A tyrosine on a helix of the target, a class I SAM-dependent methyltransferase from Bacillaceae, stood where the first helix and the sheet of a 71-residue minibinder came together. The binder's helix ran on across a partly hydrophobic surface, while its first strand paired with a target strand. Every structure and binding effect described here was predicted by computation, not measured.

The target sequence, possibly one domain of the enzyme, was: MKTTNYSKIAERYDKNPYRVNEIYFDAELNEVINKNSRSEYHVLDLSCGTGLYLEKQKGYFDKMAIKWYGLDLSEQMLQKARDRLKNVDLILADVENMPYQSDTFDFISNNYAFHHYRNKGQALDEIYRVLQKGGIYKLHNIAIHEMPNW

The starting binder was: SEELFRSIALDAIELEDEIAENSDDPDDELDLYIVYDEVDNDDEDVDLVEFRVLITVDGELVVSLTIVGPD

Structure prediction before any mutation:
Amino acid sequence: MKTTNYSKIAERYDKNPYRVNEIYFDAELNEVINKNSRSEYHVLDLSCGTGLYLEKQKGYFDKMAIKWYGLDLSEQMLQKARDRLKNVDLILADVENMPYQSDTFDFISNNYAFHHYRNKGQALDEIYRVLQKGGIYKLHNIAIHEMPNW
Amino acid sequence: SEELFRSIALDAIELEDEIAENSDDPDDELDLYIVYDEVDNDDEDVDLVEFRVLITVDGELVVSLTIVGPD
């Protein structure tokens, strides 16, 4: 009874003339690490809130040489993130104007927040600017995350 | 290029939104990945980049495509 939800997606996917695929999932950070041999990897969480995502990832990847970063527009959220996290570079900033150099991050995560950005194009321009070649941008959502019943 | 990334990302996010809207399970978790890389080529006039776009639902891959375009 659930099989029809993906038919439009499969049809749209098959019609893309630029499709060249190898399927990779479940190993986002591991993929970056395997692809690039670096002495240290740089990972940014956009709109990190109270730092729950960062705390979880640091635990999962605790044996890797990773420098962790988070930014958020809310000082109140960041104060809680500072209380939660050790050895994470946390900054009060707007995704639309990030205080980072170009080509800094191997991995950029974005959990639930993208649809709330005022200028989505500008946010994406900044994401591209700070993302290294060989890097990954990952956006995480749930199916009913942003569409409340009216 | 910045223009290419923006266009690809906006299109991919729209596609993810369609997947989410058509989901039978409100707890489905969706991940969109854009993998950015450069492409070696012999064309002196154009540097190329590759974007691999992946969308998963609860860890299962449902979209995988590759776009190559100018840096």
């Amino acid at each position: 009874m659930k099989t029809t939800n993906y038919s439009k997606i499969a049809e749209r996917y098959d019609k893309n003339p630029y499709r060249v695929n190898e399927i990779y999932f479940d190993a986002e950070l591991n993929e970056v690490i395997n692809k690039n041999s670096r002495s240290e990897y740089h990972v940014l969480d956009l709109s990190c809130g109270t730092g729950l995502y960062l705390e979880k990832q640091k635990g999962y990847f605790d044996k890797m040489a990773i420098k962790w970063y988070g930014l958020d527009l809310s000082e109140q959220m960041l104060q809680k993130a500072r209380d939660r996290l050790k050895n994470v570079d946390l900054i009060l900033a707007d995704v639309e104007n990030m205080p980072y150099q170009s080509d800094t991050f191997d991995f950029i995560s974005n959990n639930y927040a993208f649809h709330h950005y005022r200028n989505k194009g500008q946010a994406l321009d900044e994401i591209y600017r700070v993302l290294q070649k060989g890097g990954i941008y990952k956006l995480h959502n749930i199916a009913i995350h942003e569409m409340p019943n009216w | 290029s910045e223009e290419l990334f923006r266009s690809i990302a906006l299109d991919a996010i729209e596609l993810e939104d369609e997947i989410a809207e058509n989901s039978d399970d409100p707890d489905d978790e969706l991940d969109l990945y854009i993998v950015y890389d450069e492409v070696d080529n012999d064309d002196e006039d154009v540097d190329l980049v590759e974007f691999r776009v992946l969308i998963t639902v609860d860890g299962e891959l449902v979209v995988s495509l590759t776009i190559v375009g100018p840096d």

Substitutions were made only in the binder, each time on the running best, and all residues numbered above 100 belong to the target.

The first mutant, Ser1→Phe + Pro26→Glu, replaced a serine whose backbone hydrogen-bonded to target Tyr128 and a loop proline resting against Ile144. It scored far below the starting design. Phe1 lay against Tyr128 without the hydrogen bond, and Glu26 only grazed Ala143. Losing the rigid, nonpolar proline may have loosened the loop, although neither substitution was tested alone.

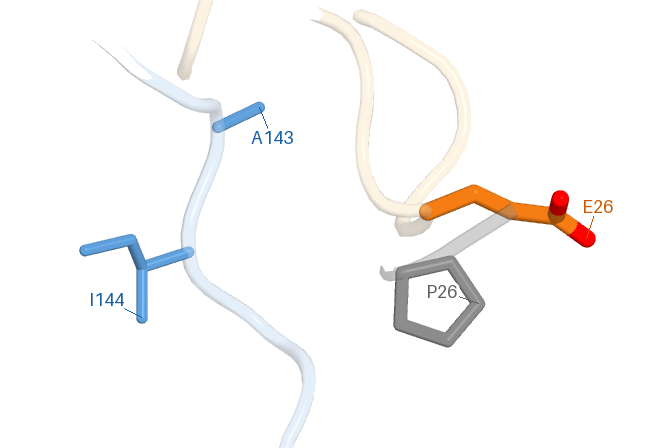
Pro26→Glu near target Ala143 and Ile144, with the old side chain gray, the new one orange and target residues blue. In every panel, a dashed line is a polar contact in that particular model; the text counts only contacts that most of the models share.

Glu16→Phe changed a helix residue that hydrogen-bonded to target Asn141. The substitution was computed to be favorable and entered the running best. The ring packed against Leu139 and Asn141, and binder Ile13 now reached Leu124. Covering nonpolar surface was probably worth more than a hydrogen bond for which water could compete.

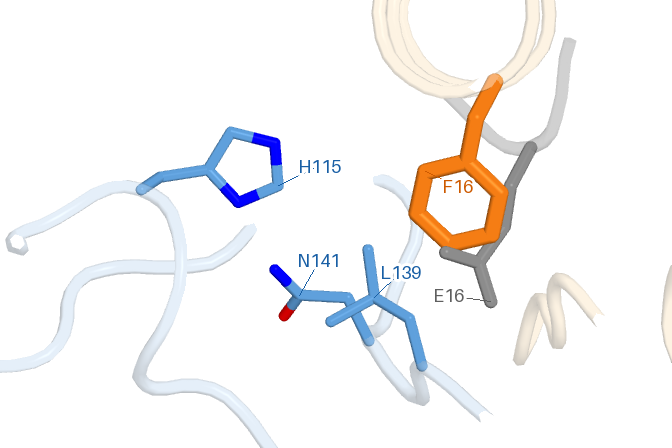
Glu16→Phe with target His115, Leu139 and Asn141.

In Asp17→Asn + Val63→Ile, the helix aspartate had hydrogen-bonded to target His115, while the third-strand valine had no lasting target contact. The mutant scored below the running best. Neither new residue engaged the target, suggesting that His115 preferred a carboxylate to a neutral amide, though Ile63 may have contributed.

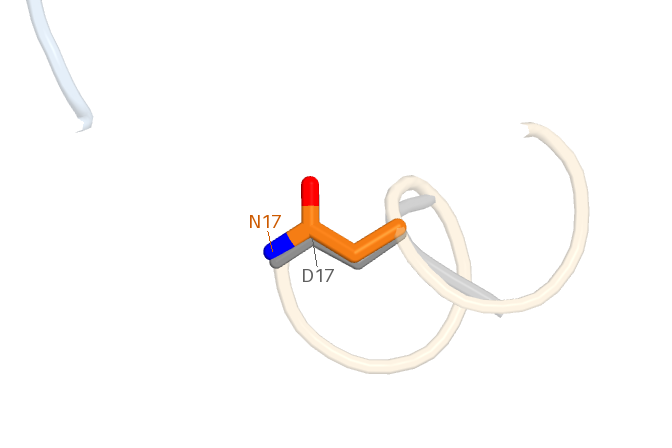
Asp17→Asn, with the old binder laid onto the new pose.

Ala9→Leu + Glu29→Ala altered a helix contact with target Leu124 and a first-strand contact with His140. The result was expected to be a much weaker binder. Leu9 reached Tyr137 as well as Leu124, but binder Phe5 lost Leu124, binder Ile13 lost Leu139, and Ala29 scarcely met His140. The larger residue at position 9 may have wedged its neighbors away from the target.

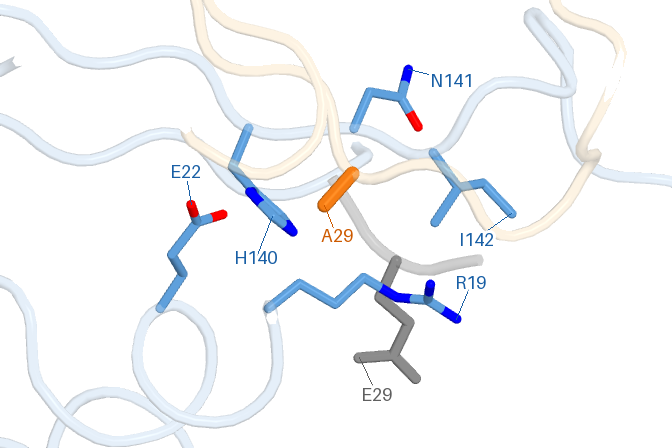
Glu29→Ala with target Arg19, Glu22, His140, Asn141 and Ile142.

Leu30→Ile + Asp37→Pro affected both ends of the first strand, where the leucine touched target Ala143 and the aspartate Gly134. The pair was computed to be unfavorable. Pro37 gained a backbone hydrogen bond with Gly134, while Ile30 kept the backbone pairing with Asn141 but lost Ala143. Branching closer to the backbone plausibly cost that packing.

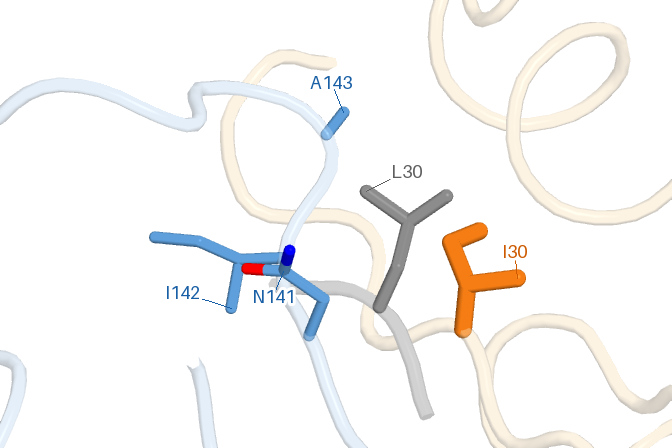
Leu30→Ile with target Asn141, Ile142 and Ala143.

Ala9→Ile + Leu48→Met replaced the alanine facing target Leu124 and a second-strand leucine outside the interface. This mutant scored far below the running best. Ile9 still touched Leu124, but binder Ile13 no longer did. Crowding at position 9 was again a likely cause, although an effect of Met48 could not be excluded.

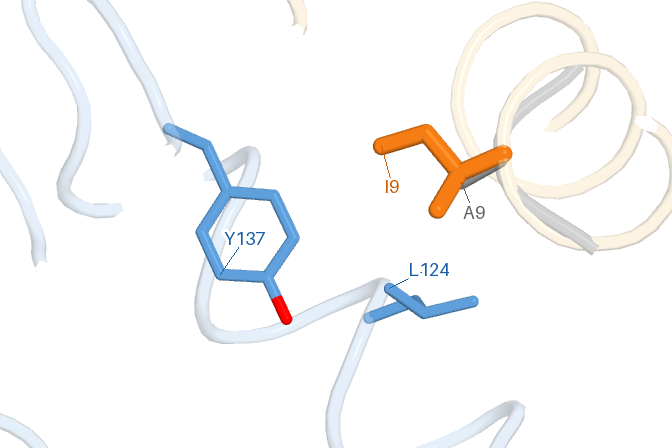
Ala9→Ile with target Leu124 and Tyr137, the old binder superimposed on the new pose.

Glu2→Ile removed a helix carboxylate that lay against target Tyr128 and the similarly charged Asp125. It scored about level with the running best and was not retained. Ile2 kept both contacts, so the repulsion it relieved had probably been minor at this end of the helix.

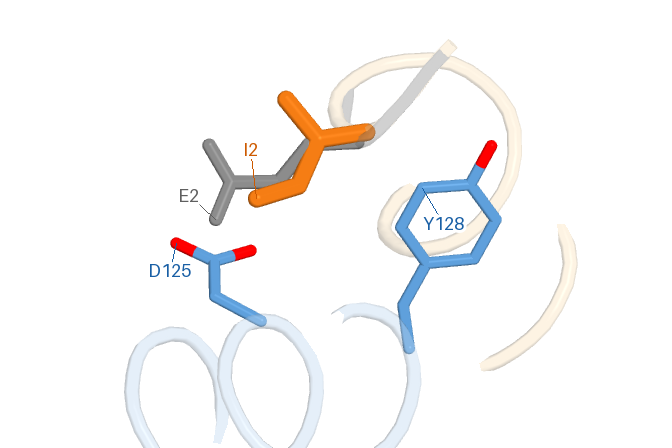
Glu2→Ile with target Asp125 and Tyr128, the old binder overlaid on the new pose.

Phe5→Leu exchanged the ring seated among target Leu124, Ile127 and Tyr128 for a smaller aliphatic group. It was computed to be strongly unfavorable. Leu5 made no persistent contact, and binder Ser1 and Glu2 also lost Tyr128. Hydrophobicity alone apparently could not hold the start of the helix in place.

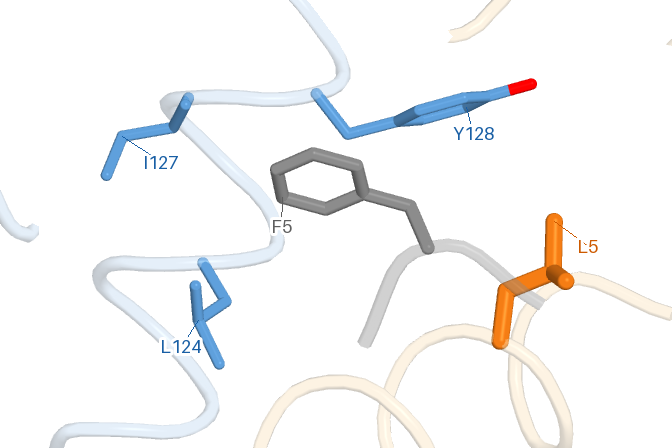
Phe5→Leu with target Leu124, Ile127 and Tyr128.

Leu15→Ile + Glu29→Leu changed a helix residue touching target Ile9 and the strand residue lying on His140. Predicted binding was essentially unchanged, and the running best stood. Ile15 lost its contact, whereas Leu29 covered His140 and Ile142. Either the effects offset each other or both positions were tolerant.

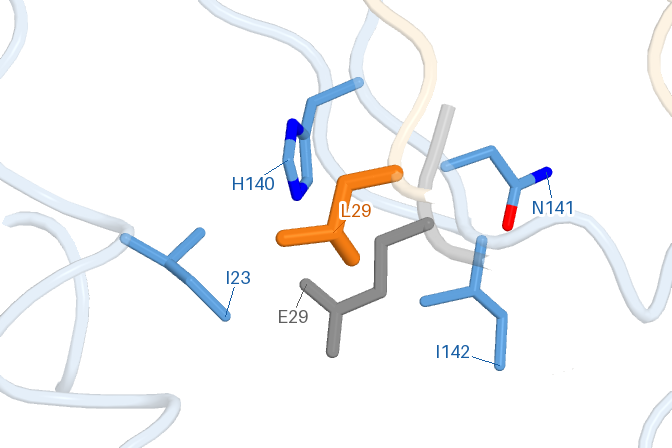
Glu29→Leu with target Ile23, His140, Asn141 and Ile142.

Phe5→His put a polar ring where phenylalanine had met target Leu124, Ile127 and Tyr128. The substitution was computed to be roughly neutral and was not kept. His5 packed against Tyr128 and Asp125 and hydrogen-bonded to the latter. Set beside the leucine result, this suggested that a flat ring suited the site, with a polar bond compensating for lost hydrophobic contact.

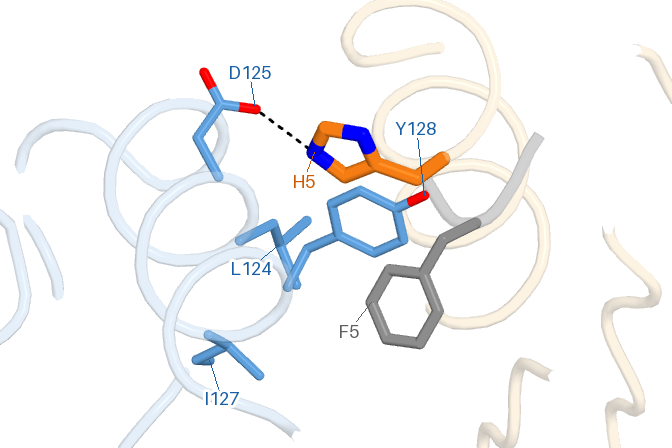
Phe5→His with target Leu124, Asp125, Ile127 and Tyr128.

In Asp31→Tyr + Thr56→Ile, the first-strand aspartate had touched target Lys138 and hydrogen-bonded to His140, while the second-strand threonine had no stable target partner. A much weaker binder was expected. Tyr31 touched the same residues without the hydrogen bond, binder Glu29 lost His140, and Ile56 merely brushed target Glu28. A small acid probably suited the lysine and histidine better than a bulky ring.

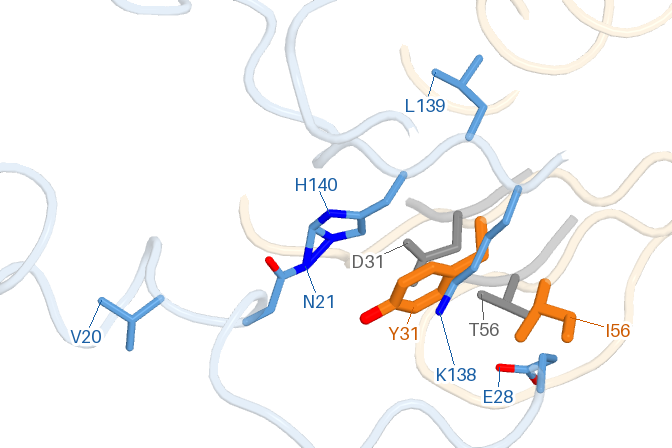
Asp31→Tyr + Thr56→Ile with target residues including Glu28, Lys138 and His140.

Ile8→Leu concerned a helix position with no sustained target contact. It scored about the same as the running best and was set aside. Leu8 also stayed off the target, consistent with a conservative exchange outside the interface.

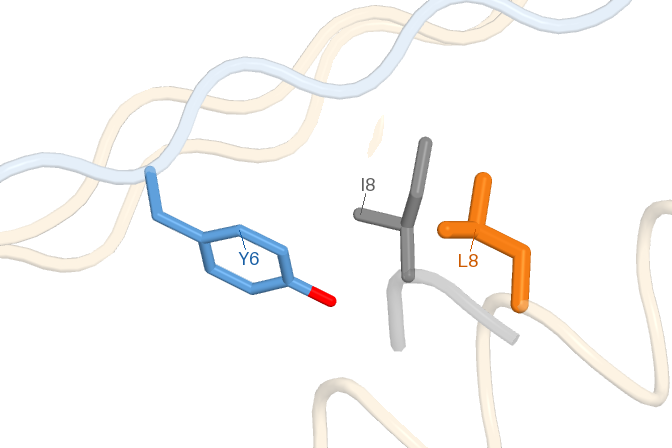
Ile8→Leu with target Tyr6.

Leu30→Val shortened the strand residue that paired with target Asn141 and leaned on Ala143. It scored below the running best. Like isoleucine, valine preserved the backbone bond but lost Ala143, and this single substitution strengthened the inference that leucine's shape and reach mattered.

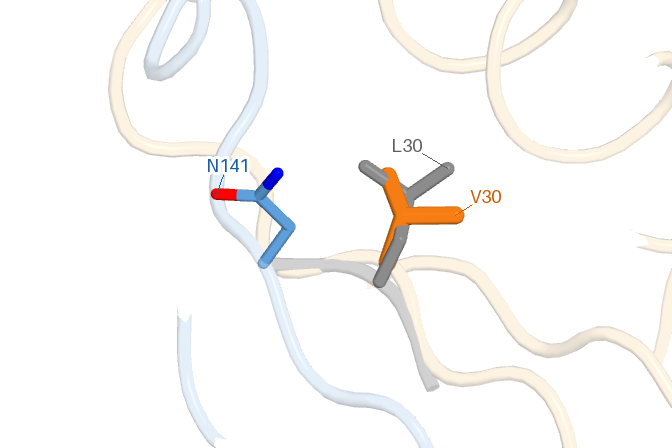
Leu30→Val with target Asn141, the old binder laid onto the new pose.

Arg52→Asn + Ser64→His altered second- and third-strand residues that did not consistently touch the target. The pair was computed to be about neutral and was not carried forward. Neither replacement found a target partner, which probably explained the indifference.

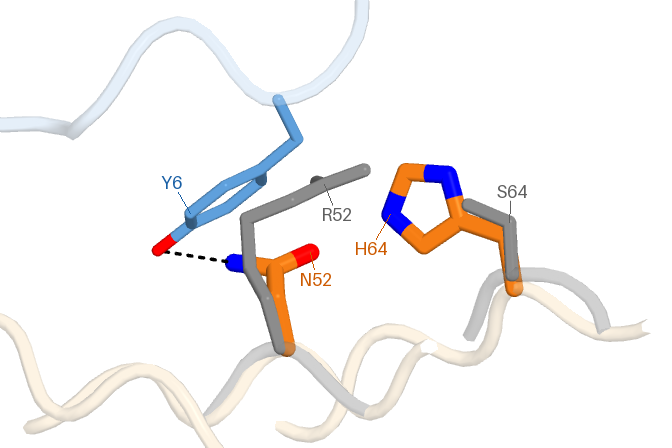
Arg52→Asn + Ser64→His with target Tyr6, the old binder superimposed on the new pose.

Ser23→Gln + Gly69→Ala replaced a loop serine that just reached target Ala143 and a third-strand glycine outside the interface. The mutant scored above the running best and succeeded it. Gln23 packed against Ala143, while Ala69 remained off the target. The longer side chain may have improved the fit, or replacing glycine may have steadied the strand; the two effects were not separated.

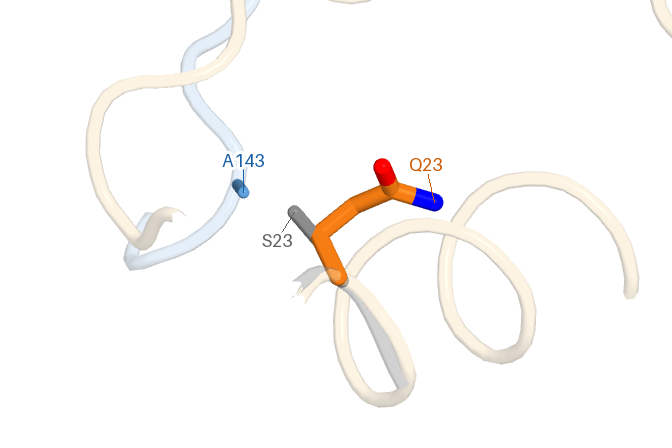
Ser23→Gln with target Ala143, the old binder overlaid on the new pose.

Tyr33→Glu changed a first-strand ring lying across target Glu28 and Lys138. It was computed to be highly unfavorable. The binder adopted a different pose, in which Glu33 hydrogen-bonded to His140 but sat near the negative charge of target Glu28. Repulsion and lost ring packing likely outweighed the new bond.

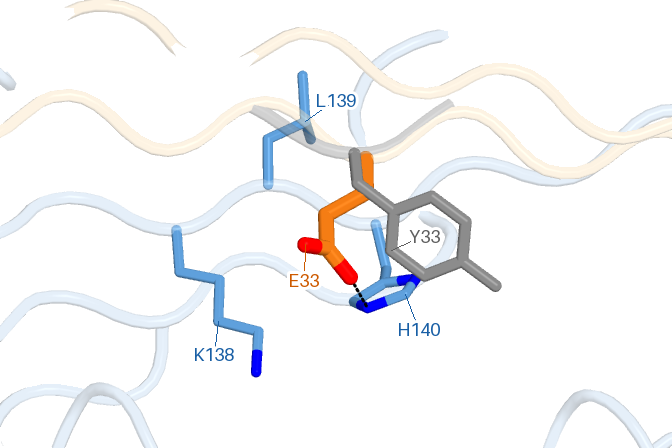
Tyr33→Glu with target Lys138, Leu139 and His140, the old binder laid onto the new pose.

In Ile13→Phe + Val35→Thr, the helix isoleucine had contacted target Phe114, Leu124 and Leu139, and the strand valine Gly134 and Ile136. The mutant was expected to be a weaker binder. Phe13 lost Leu124, while Thr35 kept Ile136 and hydrogen-bonded to the Gly135 backbone. Either a poorly fitting ring or a hydroxyl beside nonpolar surface could have been responsible.

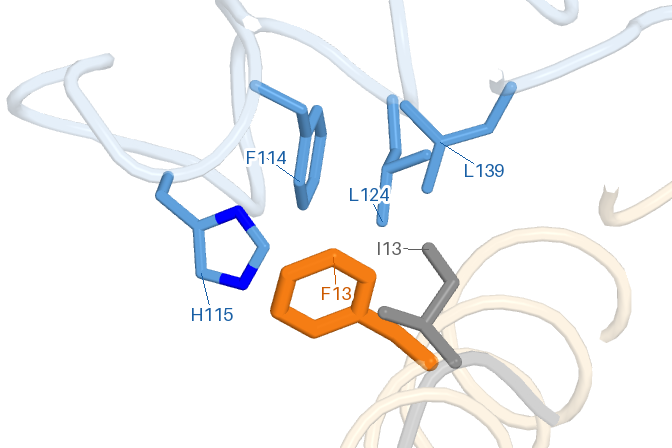
Ile13→Phe with target Phe114, His115, Leu124 and Leu139.

Asp58→Glu lengthened a loop acid that had no regular target contact. It scored on a par with the running best, which was retained. Glu58 approached the like charge of target Glu22, perhaps at little cost because solvent screened the pair.

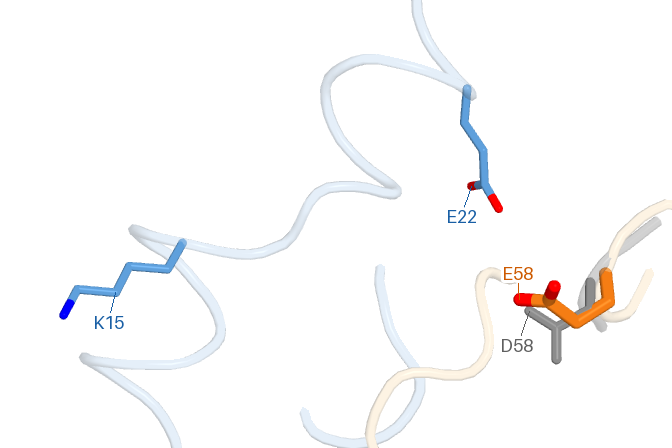
Asp58→Glu with target Lys15 and Glu22.

Ala9→Ser + Leu32→Lys replaced the alanine against target Leu124 and a strand leucine that met Leu139 through both backbone and side chain. It scored far below the running best. The complex could not be modelled reliably, so no contacts explained the result. Burying a lysine charge against Leu139 would plausibly be costly, and the polar serine may have added to that cost.

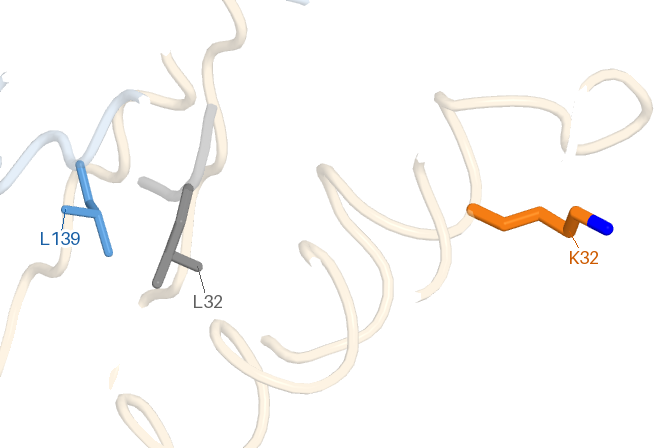
Leu32→Lys with target Leu139, the mutant laid onto the earlier design's pose.

The best design overall carried Glu16→Phe + Ser23→Gln + Gly69→Ala. It had a confidently predicted interface and was expected to be a much stronger binder than the start.

Its sequence was: SEELFRSIALDAIELFDEIAENQDDPDDELDLYIVYDEVDNDDEDVDLVEFRVLITVDGELVVSLTIVAPD

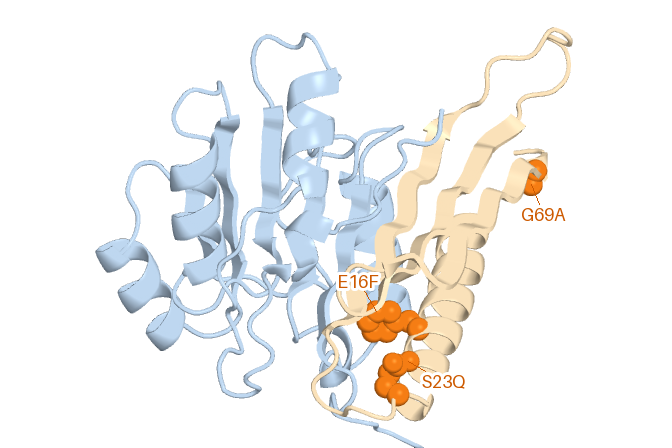
The final complex, with the target pale blue, the binder pale orange and side chains that differ from the start as orange spheres.

Taken together, the predictions favored a binder whose first strand paired, through the backbones of residues 30, 32, 34 and 36, with target Asn141, Leu139, Tyr137 and Gly134. Along that strand, single substitutions supported leucine at 30 to reach Ala143 and tyrosine at 33 to span target Glu28 and Lys138. Paired substitutions pointed, less firmly, to a small acid at 31 for His140 and to nonpolar residues at 32 and 35. In the preceding loop, the preferred design had Gln23 against Ala143 and Pro26 against Ile144.

On the binder's helix, the predictions favored a flat ring at 5 beside target Tyr128 and phenylalanine at 16, which finally lay against His115, Asn141 and His145. More tentatively, they favored alanine at 9 against Leu124, isoleucine at 13 among Phe114, Leu124 and Leu139, and aspartate at 17 for His115. Binder positions 2, 8, 52, 58 and 64 tolerated what was tried. The changes to avoid were leucine at 5, β-branching at 30 and an acid at 33, and probably also bulk at 9 or 31 and a charge at 32.